# Design review of a minibinder against F0F1 ATP synthase subunit alpha

This site on the gammaproteobacterial F0F1 ATP synthase subunit alpha posed a problem of mixed chemistry. Hydrophobic side chains on its helices lay among glutamates and beside loops with accessible backbone, so a binder had to cover a greasy surface while accommodating groups that are costly to take out of water.

Target sequence: MTELLKQKQYAPMSVAQQGLVLFAAERGYLEDVELAKIGSFEAALLAYVDRDHAPLMQEINQTGGYNDEIEGKLKAILDSFKATQSW

Starting design, 84 residues: QPAIFALALKLNKILGQVEERDRRKARLQWTFMLKRGKVSKKEKKRILSDNRKIFDKNGVKEKDYKDAIDALERLIDSVMEAQN

Here is the predicted structure of the unmutated complex.
């Protein structure tokens, strides 16, 4: 079962997932995250948004989604995530 | 920024053809560049070359990855422009 879990860990990211991770990096949300822990930060962030913000992720995936409204929502999500997590 | 999501959109079409290890390597490279907020002209050339090699290695046709490489170049240019 270990081999199956490894395969699932590396499945291709969706447009929304990739965009969110790169957005976090660009906007400084990773400044206090050690390089060795970036993978863990990404995994935790993606699990959080896929569980609690699925409609937004779906909207971004359907539209290729970037505008001021989406940007504002992404900032709010990252602010909230960072406030509840230590990295 | 628009460049990040343009890259994500173009990548989504081709990353399913790229081996998992190579996808991770490429993603970490882009993430590290964005986290650092700096890219030299030499690094720009190397990043673009490395990503073309990854796509070529994985059998992605140039016509299919050209748009993703163009989006990556626009992202790199936006980082270079913003570094003050």
């Amino acid at each position: 079962m270990t081999e199956l879990l490894k395969q699932k860990q590396y499945a291709p990211m969706s447009v929304a997932q990739q965009g969110l991770v790169l957005f976090a990096a660009e906007r400084g949300y990773l400044e206090d995250v050690e390089l060795a822990k970036i993978g863990s930060f990404e995994a935790a962030l993606l699990a959080y948004v896929d569980r609690d913000h699925a409609p937004l992720m779906q909207e971004i995936n359907q539209t290729g989604g970037y505008n001021d409204e989406i940007e504002g929502k992404l900032k709010a999500i990252l602010d909230s995530f960072k406030a509840t997590q230590s990295w | 920024q628009p460049a990040i999501f343009a890259l994500a959109l173009k990548l989504n079409k081709i990353l399913g053809q790229v081996e998992e290890r190579d996808r991770r390597k490429a993603r970490l490279q882009w993430t590290f560049m964005l986290k650092r907020g700096k890219v030299s002209k030499k690094e720009k050339k190397r990043i673009l070359s490395d990503n073309r090699k990854i796509f070529d290695k994985n059998g992605v046709k140039e016509k299919d990855y050209k748009d993703a490489i163009d989006a990556l170049e626009r992202l790199i240019d936006s980082v270079m422009e913003a570094q003050n």

In the starting model, the binder's first helix lay against target Val15, Gly19, Leu22 and Tyr66, while its second ran from target Tyr10 past Glu42 to Leu35. All structures and binding outcomes here were computed, and none was checked by experiment. Each step was made on the best design so far, called the incumbent.

Step 1. The edits were phenylalanine 32 to alanine and lysine 35 to serine, both in the binder's second helix. Predicted engagement of the target waned. Phe32 had rested on target Leu35, and Lys35 on target Leu30, Leu35 and Ile38. The variant could not be placed reliably, perhaps because such short side chains left this hydrophobic patch uncovered. The starting design remained the incumbent.

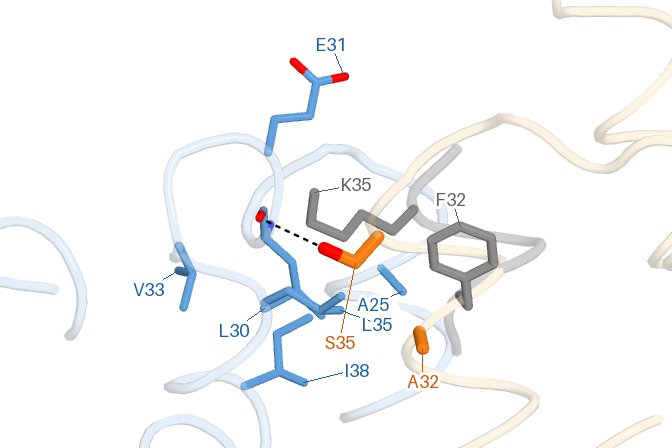
Phenylalanine 32 to alanine and lysine 35 to serine near target Leu30, Leu35 and Ile38, with old side chains gray, new ones orange and target residues blue. Throughout, dashed lines are the polar contacts of just the one model drawn; the text follows the consensus of the predictions, so the two can differ.

Step 2. Introducing leucine 9 to proline and arginine 27 to leucine brought a decline in predicted binding. Leu9, in the first helix, had only grazed target Val15, whereas Arg27, in the second, had lain against target Met13 and formed a salt bridge with Glu42. Proline tends to break helices and leucine cannot pair with a carboxylate, so either could have caused the variant's uncertain placement. Neither was kept.

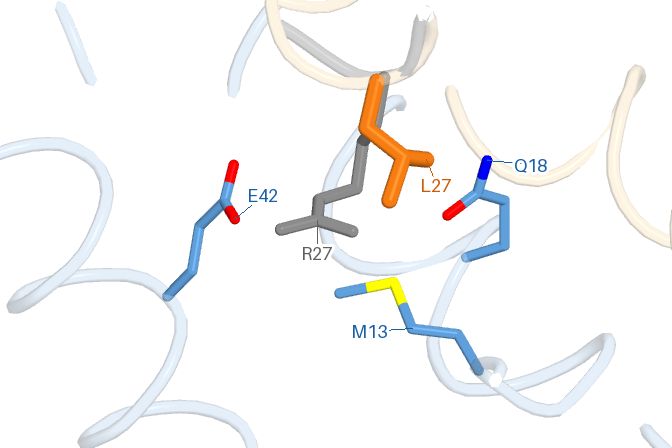
Arginine 27 to leucine, overlaid on the incumbent's pose, near target Met13, Gln18 and Glu42.

Step 3. Relative to the incumbent, arginine 23 to tryptophan with arginine 27 to isoleucine made the modelled interaction weaker. In the second helix, Arg23 had touched target Pro12 and hydrogen-bonded to the backbone of Tyr10. No dependable complex emerged, and the pair was dropped. The bulky hydrophobic replacements probably could not reproduce that bond or the bridge from Arg27 to target Glu42.

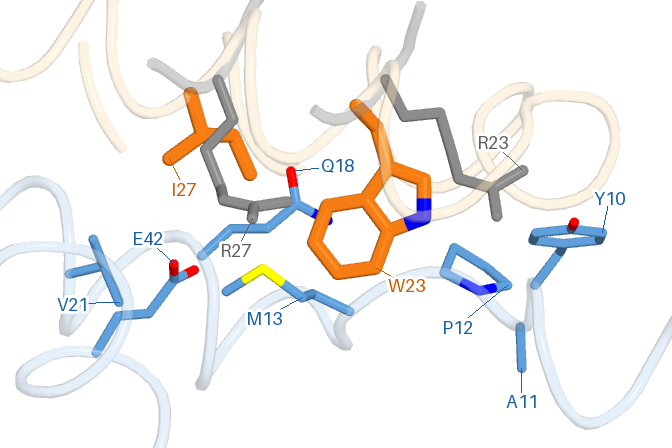
Arginine 23 to tryptophan and arginine 27 to isoleucine near target Tyr10, Pro12, Met13 and Glu42.

Step 4. Isoleucine 4 to glutamate, paired with arginine 27 to isoleucine, was predicted to be detrimental to binding. Ile4, early in the first helix, had covered target Gly19, Leu22 and Glu26. A glutamate there would bring negative charge toward both a leucine and another acid. The salt bridge from Arg27 was removed too, and the new pose was unresolved, so the cause stayed ambiguous. The incumbent stood.

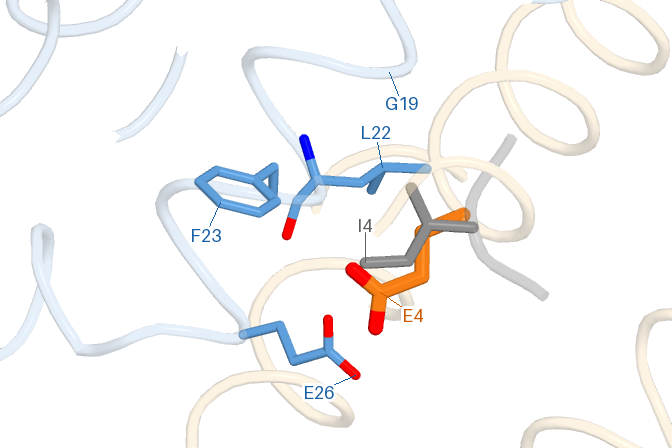
Isoleucine 4 to glutamate, overlaid on the incumbent's pose, near target Gly19, Leu22 and Glu26.

Step 5. The variant with leucine 9 to threonine and phenylalanine 32 to leucine was predicted to bind far better. Thr9 brushed target Val15, as leucine had, and now Gly64 too, while Leu32 preserved the contact with target Leu35. Elsewhere, binder Trp30 settled on target Leu22 and binder Lys35 left target Ile38. Smaller side chains may have let the helices seat more comfortably, although these modest shifts did not explain so large a gain. Both edits passed into the new incumbent.

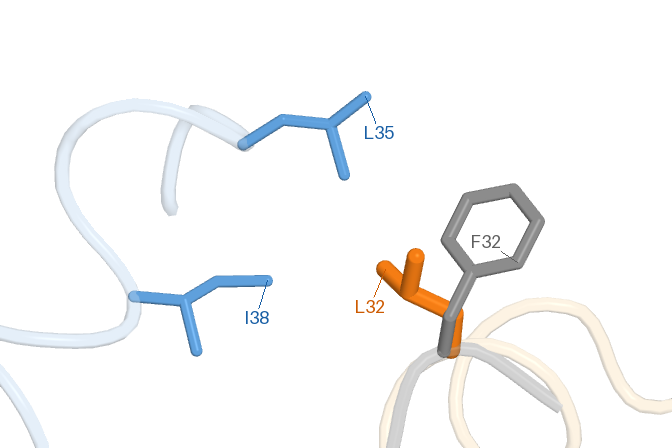
Phenylalanine 32 to leucine beside target Leu35 and Ile38.

Step 6. With isoleucine 4 to valine and phenylalanine 5 to isoleucine, computed engagement waned sharply. Phe5, in the first helix, had sat among target Gly19, Ile60, Tyr66 and Leu74, next to the patch covered by Ile4. Both replacements were hydrophobic, yet the variant found no convincing pose and was discarded. Since glycine leaves room on a helix surface, the smaller side chains may have underfilled the space over target Gly19.

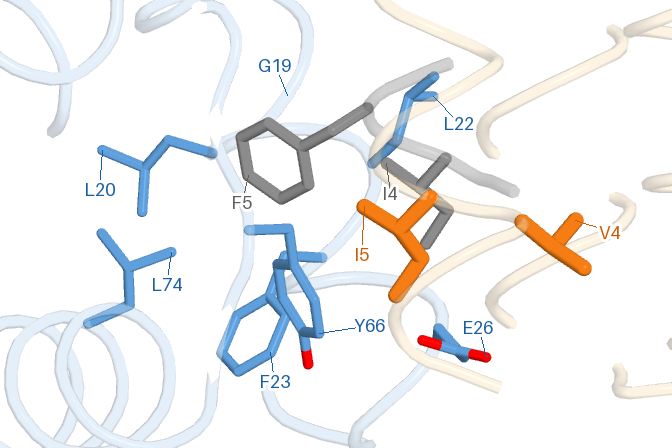
Isoleucine 4 to valine and phenylalanine 5 to isoleucine, overlaid on the incumbent's pose, near target Gly19, Leu22, Tyr66 and Leu74.

Step 7. Introducing phenylalanine 5 to aspartate and glutamate 20 to serine gave a steep decline in predicted binding. Aspartate offered a charge to the largely nonpolar pocket around Phe5, and serine shortened a second-helix side chain that had leaned on target Tyr10. Burying an unpaired charge is expensive, but with no trustworthy complex this remained an inference. The incumbent was unchanged.

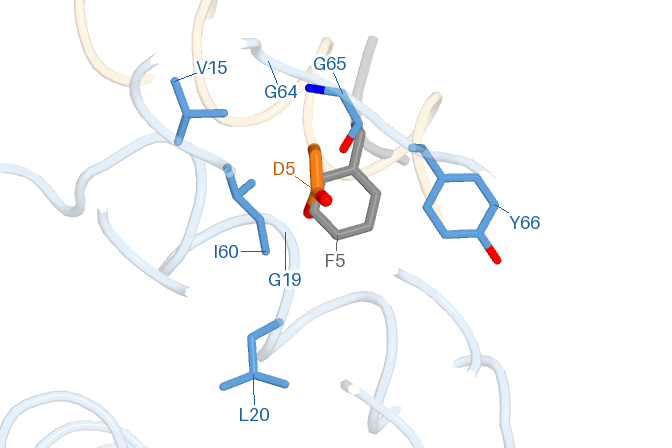
Phenylalanine 5 to aspartate, overlaid on the incumbent's pose, near target Gly19, Ile60 and Tyr66.

Step 8. Compared with the incumbent, alanine 8 to arginine with arginine 27 to aspartate made the predicted interaction much weaker. Ala8, in the first helix, had fitted against target Val15 and Gln18, where arginine probably lacked room. Arg27 had contacted target Met13, Gln18 and Glu42, and aspartate would turn attraction to that glutamate into repulsion. The binding mode became uncertain, and both edits were rejected.

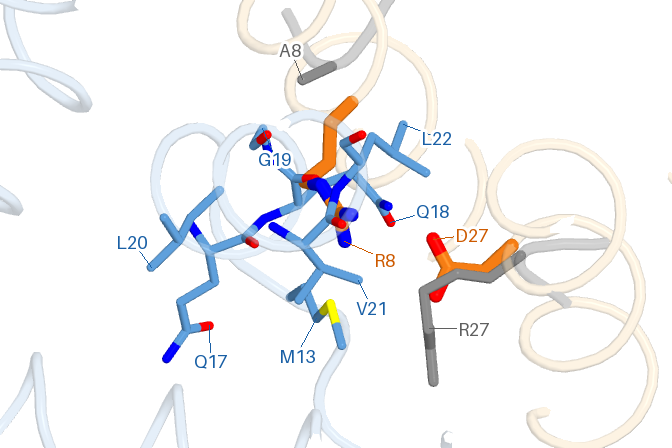
Alanine 8 to arginine and arginine 27 to aspartate, overlaid on the incumbent's pose, near target Met13, Gln18 and Gly19.

Step 9. Glutamine 1 to tryptophan with proline 2 to isoleucine was expected to be highly detrimental to binding. The terminal Gln1 had hydrogen-bonded to target Glu26 and, through its backbone, to Tyr66, on which Pro2 also rested. Losing the glutamine amide or the rigid proline at the start of the helix may have mattered, but the model was too uncertain to tell. Neither edit was retained.

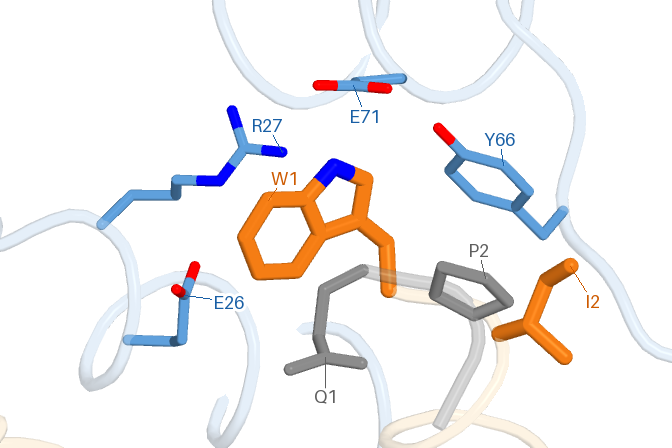
Glutamine 1 to tryptophan and proline 2 to isoleucine near target Glu26 and Tyr66.

Step 10. The variant with proline 2 to asparagine and threonine 9 to asparagine bound better in the prediction. Asn2 stayed against target Tyr66. Where threonine had only skimmed target Val15 and Gly64, Asn9 met both and hydrogen-bonded to the Gly64 backbone. Binder Leu11 also reached target Gln18, while Gln1 lost its hydrogen bonds. An amide satisfying loop backbone was a plausible source of the gain, though the edits were not tested apart. This variant became the incumbent.

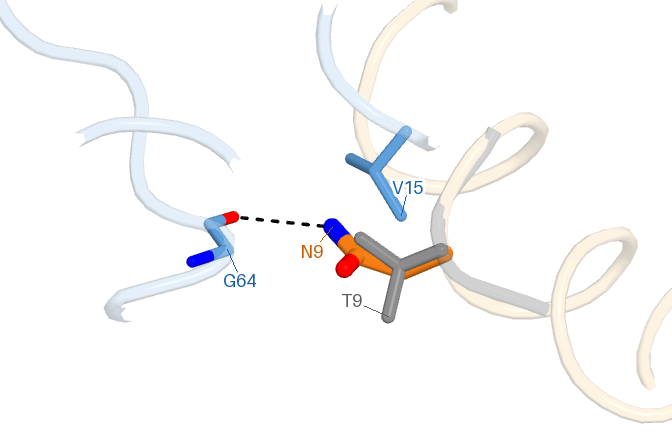
Threonine 9 to asparagine beside target Val15 and Gly64.

Step 11. After glutamate 20 to lysine and arginine 23 to lysine, predicted engagement fell steeply. Glu20 had made only glancing contact with target Gln9 and Tyr10, and Arg23 had rested on target Pro12. Such light contacts did not account for the loss of a well-defined pose, although the added positive charge or the missing guanidinium group may have contributed. The incumbent held.

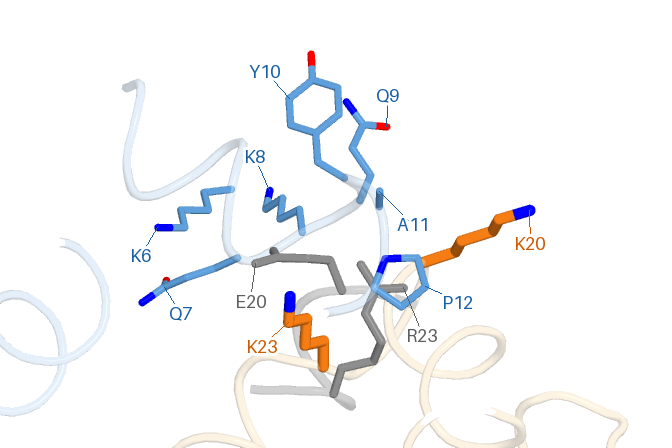
Glutamate 20 to lysine and arginine 23 to lysine near target Gln9, Tyr10 and Pro12.

Step 12. Introducing arginine 27 to tyrosine and leucine 34 to phenylalanine produced a large decline in computed binding. Tyrosine might still have covered target Met13, but it had no positive charge for Glu42. Leu34, in the second helix, had nestled among target Leu22, Ala25 and Glu26, where a rigid ring may have fitted poorly. The variant lacked a credible pose and was set aside.

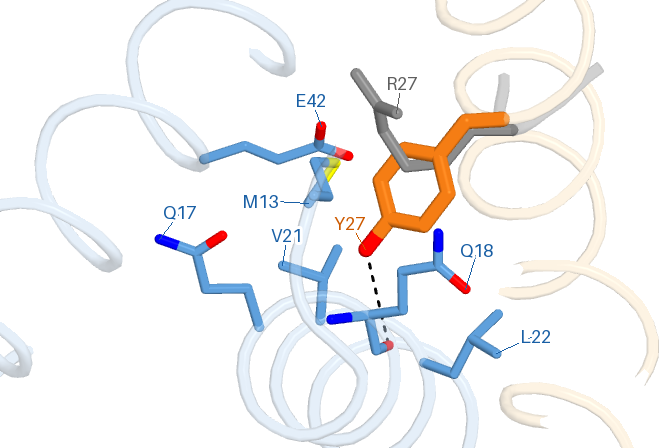
Arginine 27 to tyrosine near target Met13, Gln18 and Glu42.

Step 13. Relative to the incumbent, phenylalanine 5 to tyrosine with arginine 24 to valine made the modelled interaction far weaker. The new contacts could not be established, but tyrosine would add a hydroxyl to the pocket lined by target Ile60 and Leu74. Arg24 had lacked any consistent contact with the target, although valine there could have destabilized the second helix. Both edits were dropped.

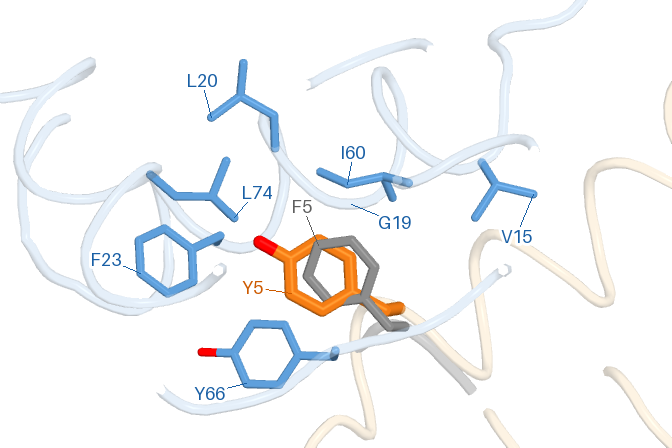
Phenylalanine 5 to tyrosine, overlaid on the incumbent's pose, near target Gly19, Ile60, Tyr66 and Leu74.

Step 14. Leucine 7 to phenylalanine with leucine 15 to lysine, both in the first helix, was predicted to be beneficial for binding. Phe7 lay against target Leu22, which leucine had scarcely reached. Lys15 kept the contact with target Pro12 and added a hydrogen bond to the Met13 backbone, as suits a hydrocarbon chain tipped with an amine. Binder Trp30 shifted from target Leu22 to Gln18, while Asn9 and Leu11 lost their packing against target Val15 and Gln18, respectively. Either edit could have supplied the gain, and both were carried forward.

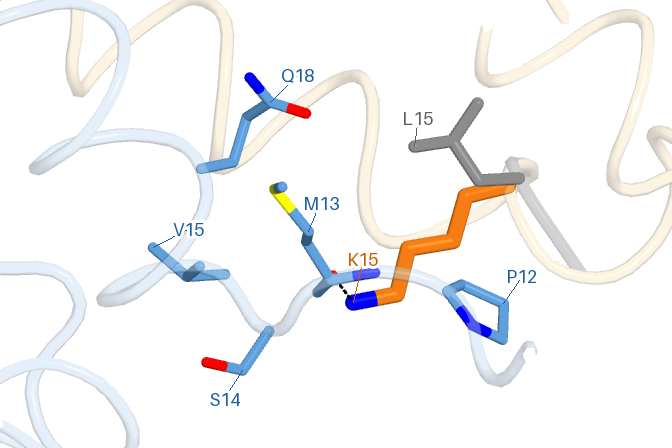
Leucine 15 to lysine near target Pro12, Met13 and Ser14.

Step 15. The variant with alanine 8 to asparagine and asparagine 9 to leucine was predicted to bind far worse. The larger, polar Asn8 may have crowded target Val15 and Gln18, and a leucine side chain could not maintain the hydrogen bond to target Gly64. No reliable arrangement was found, and the incumbent stayed.

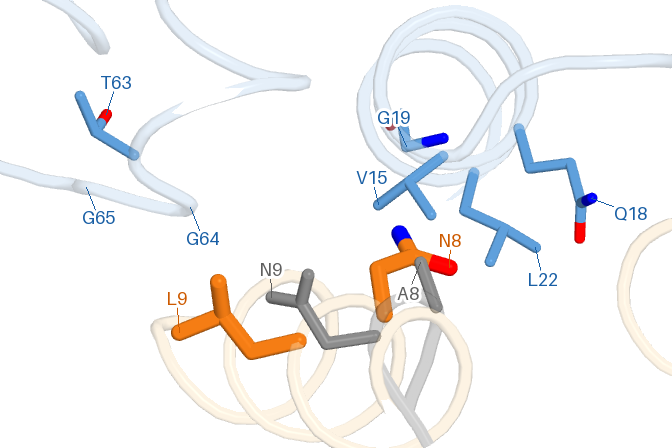
Alanine 8 to asparagine and asparagine 9 to leucine near target Val15, Gln18 and Gly64.

Step 16. With glutamine 1 to glutamate and phenylalanine 5 to leucine, modelled engagement waned greatly. Gln1 had by then only grazed target Tyr66, whereas Phe5 still occupied its pocket. Leucine's smaller, nonplanar side chain therefore seemed the likelier cause, although the poorly defined complex could not confirm it. The pair was not kept.

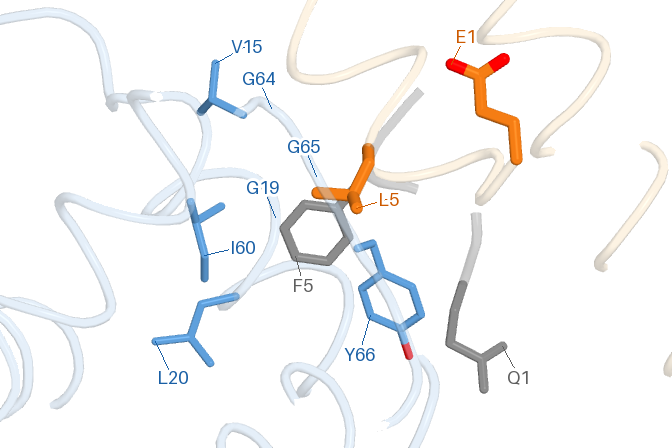
Glutamine 1 to glutamate and phenylalanine 5 to leucine, overlaid on the incumbent's pose, near target Gly19, Ile60 and Tyr66.

The best design overall came from step 14. It differed from the start at Asn2, Phe7, Asn9, Lys15 and Leu32, had a confidently modelled interface, and was predicted to bind far better.

Final sequence: QNAIFAFANKLNKIKGQVEERDRRKARLQWTLMLKRGKVSKKEKKRILSDNRKIFDKNGVKEKDYKDAIDALERLIDSVMEAQN

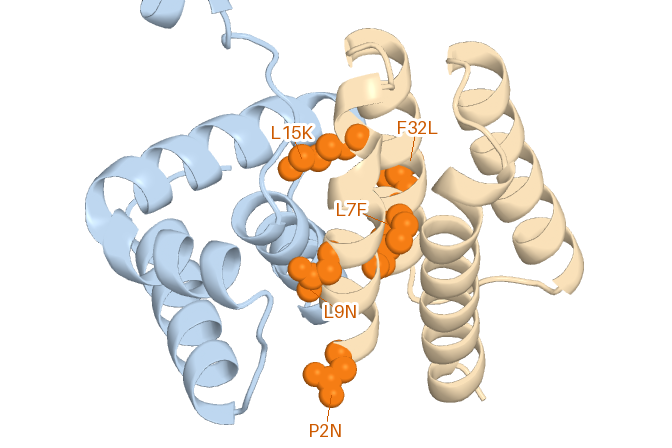
The final complex, with the target pale blue, the binder pale orange and side chains that differ from the start as orange spheres.

Because every step paired two edits, the preferences at single positions remained inferences. On the first helix, the predictions favored Phe5 in the pocket formed by target Gly19, Ile60, Tyr66 and Leu74, hydrophobic Ile4 and Phe7 over target Leu22, and a small Ala8 against target Val15 and Gln18. Beside that core they favored polar side chains able to reach loop backbone, with Asn9 bonding to target Gly64 and Lys15 to target Met13.

On the second helix, they favored Glu20 and Arg23 at the target's Tyr10 loop, a positive Arg27 and a hydrogen-bonding Thr31 at target Glu42, and leucines at positions 32 and 34 against target Leu35 and Leu22, respectively. They disfavored variants that placed an acid at position 4, enlarged Ala8 or put proline at position 9. Every variant that replaced Phe5, Arg23 or Arg27 was predicted to bind worse, even when the replacement looked conservative.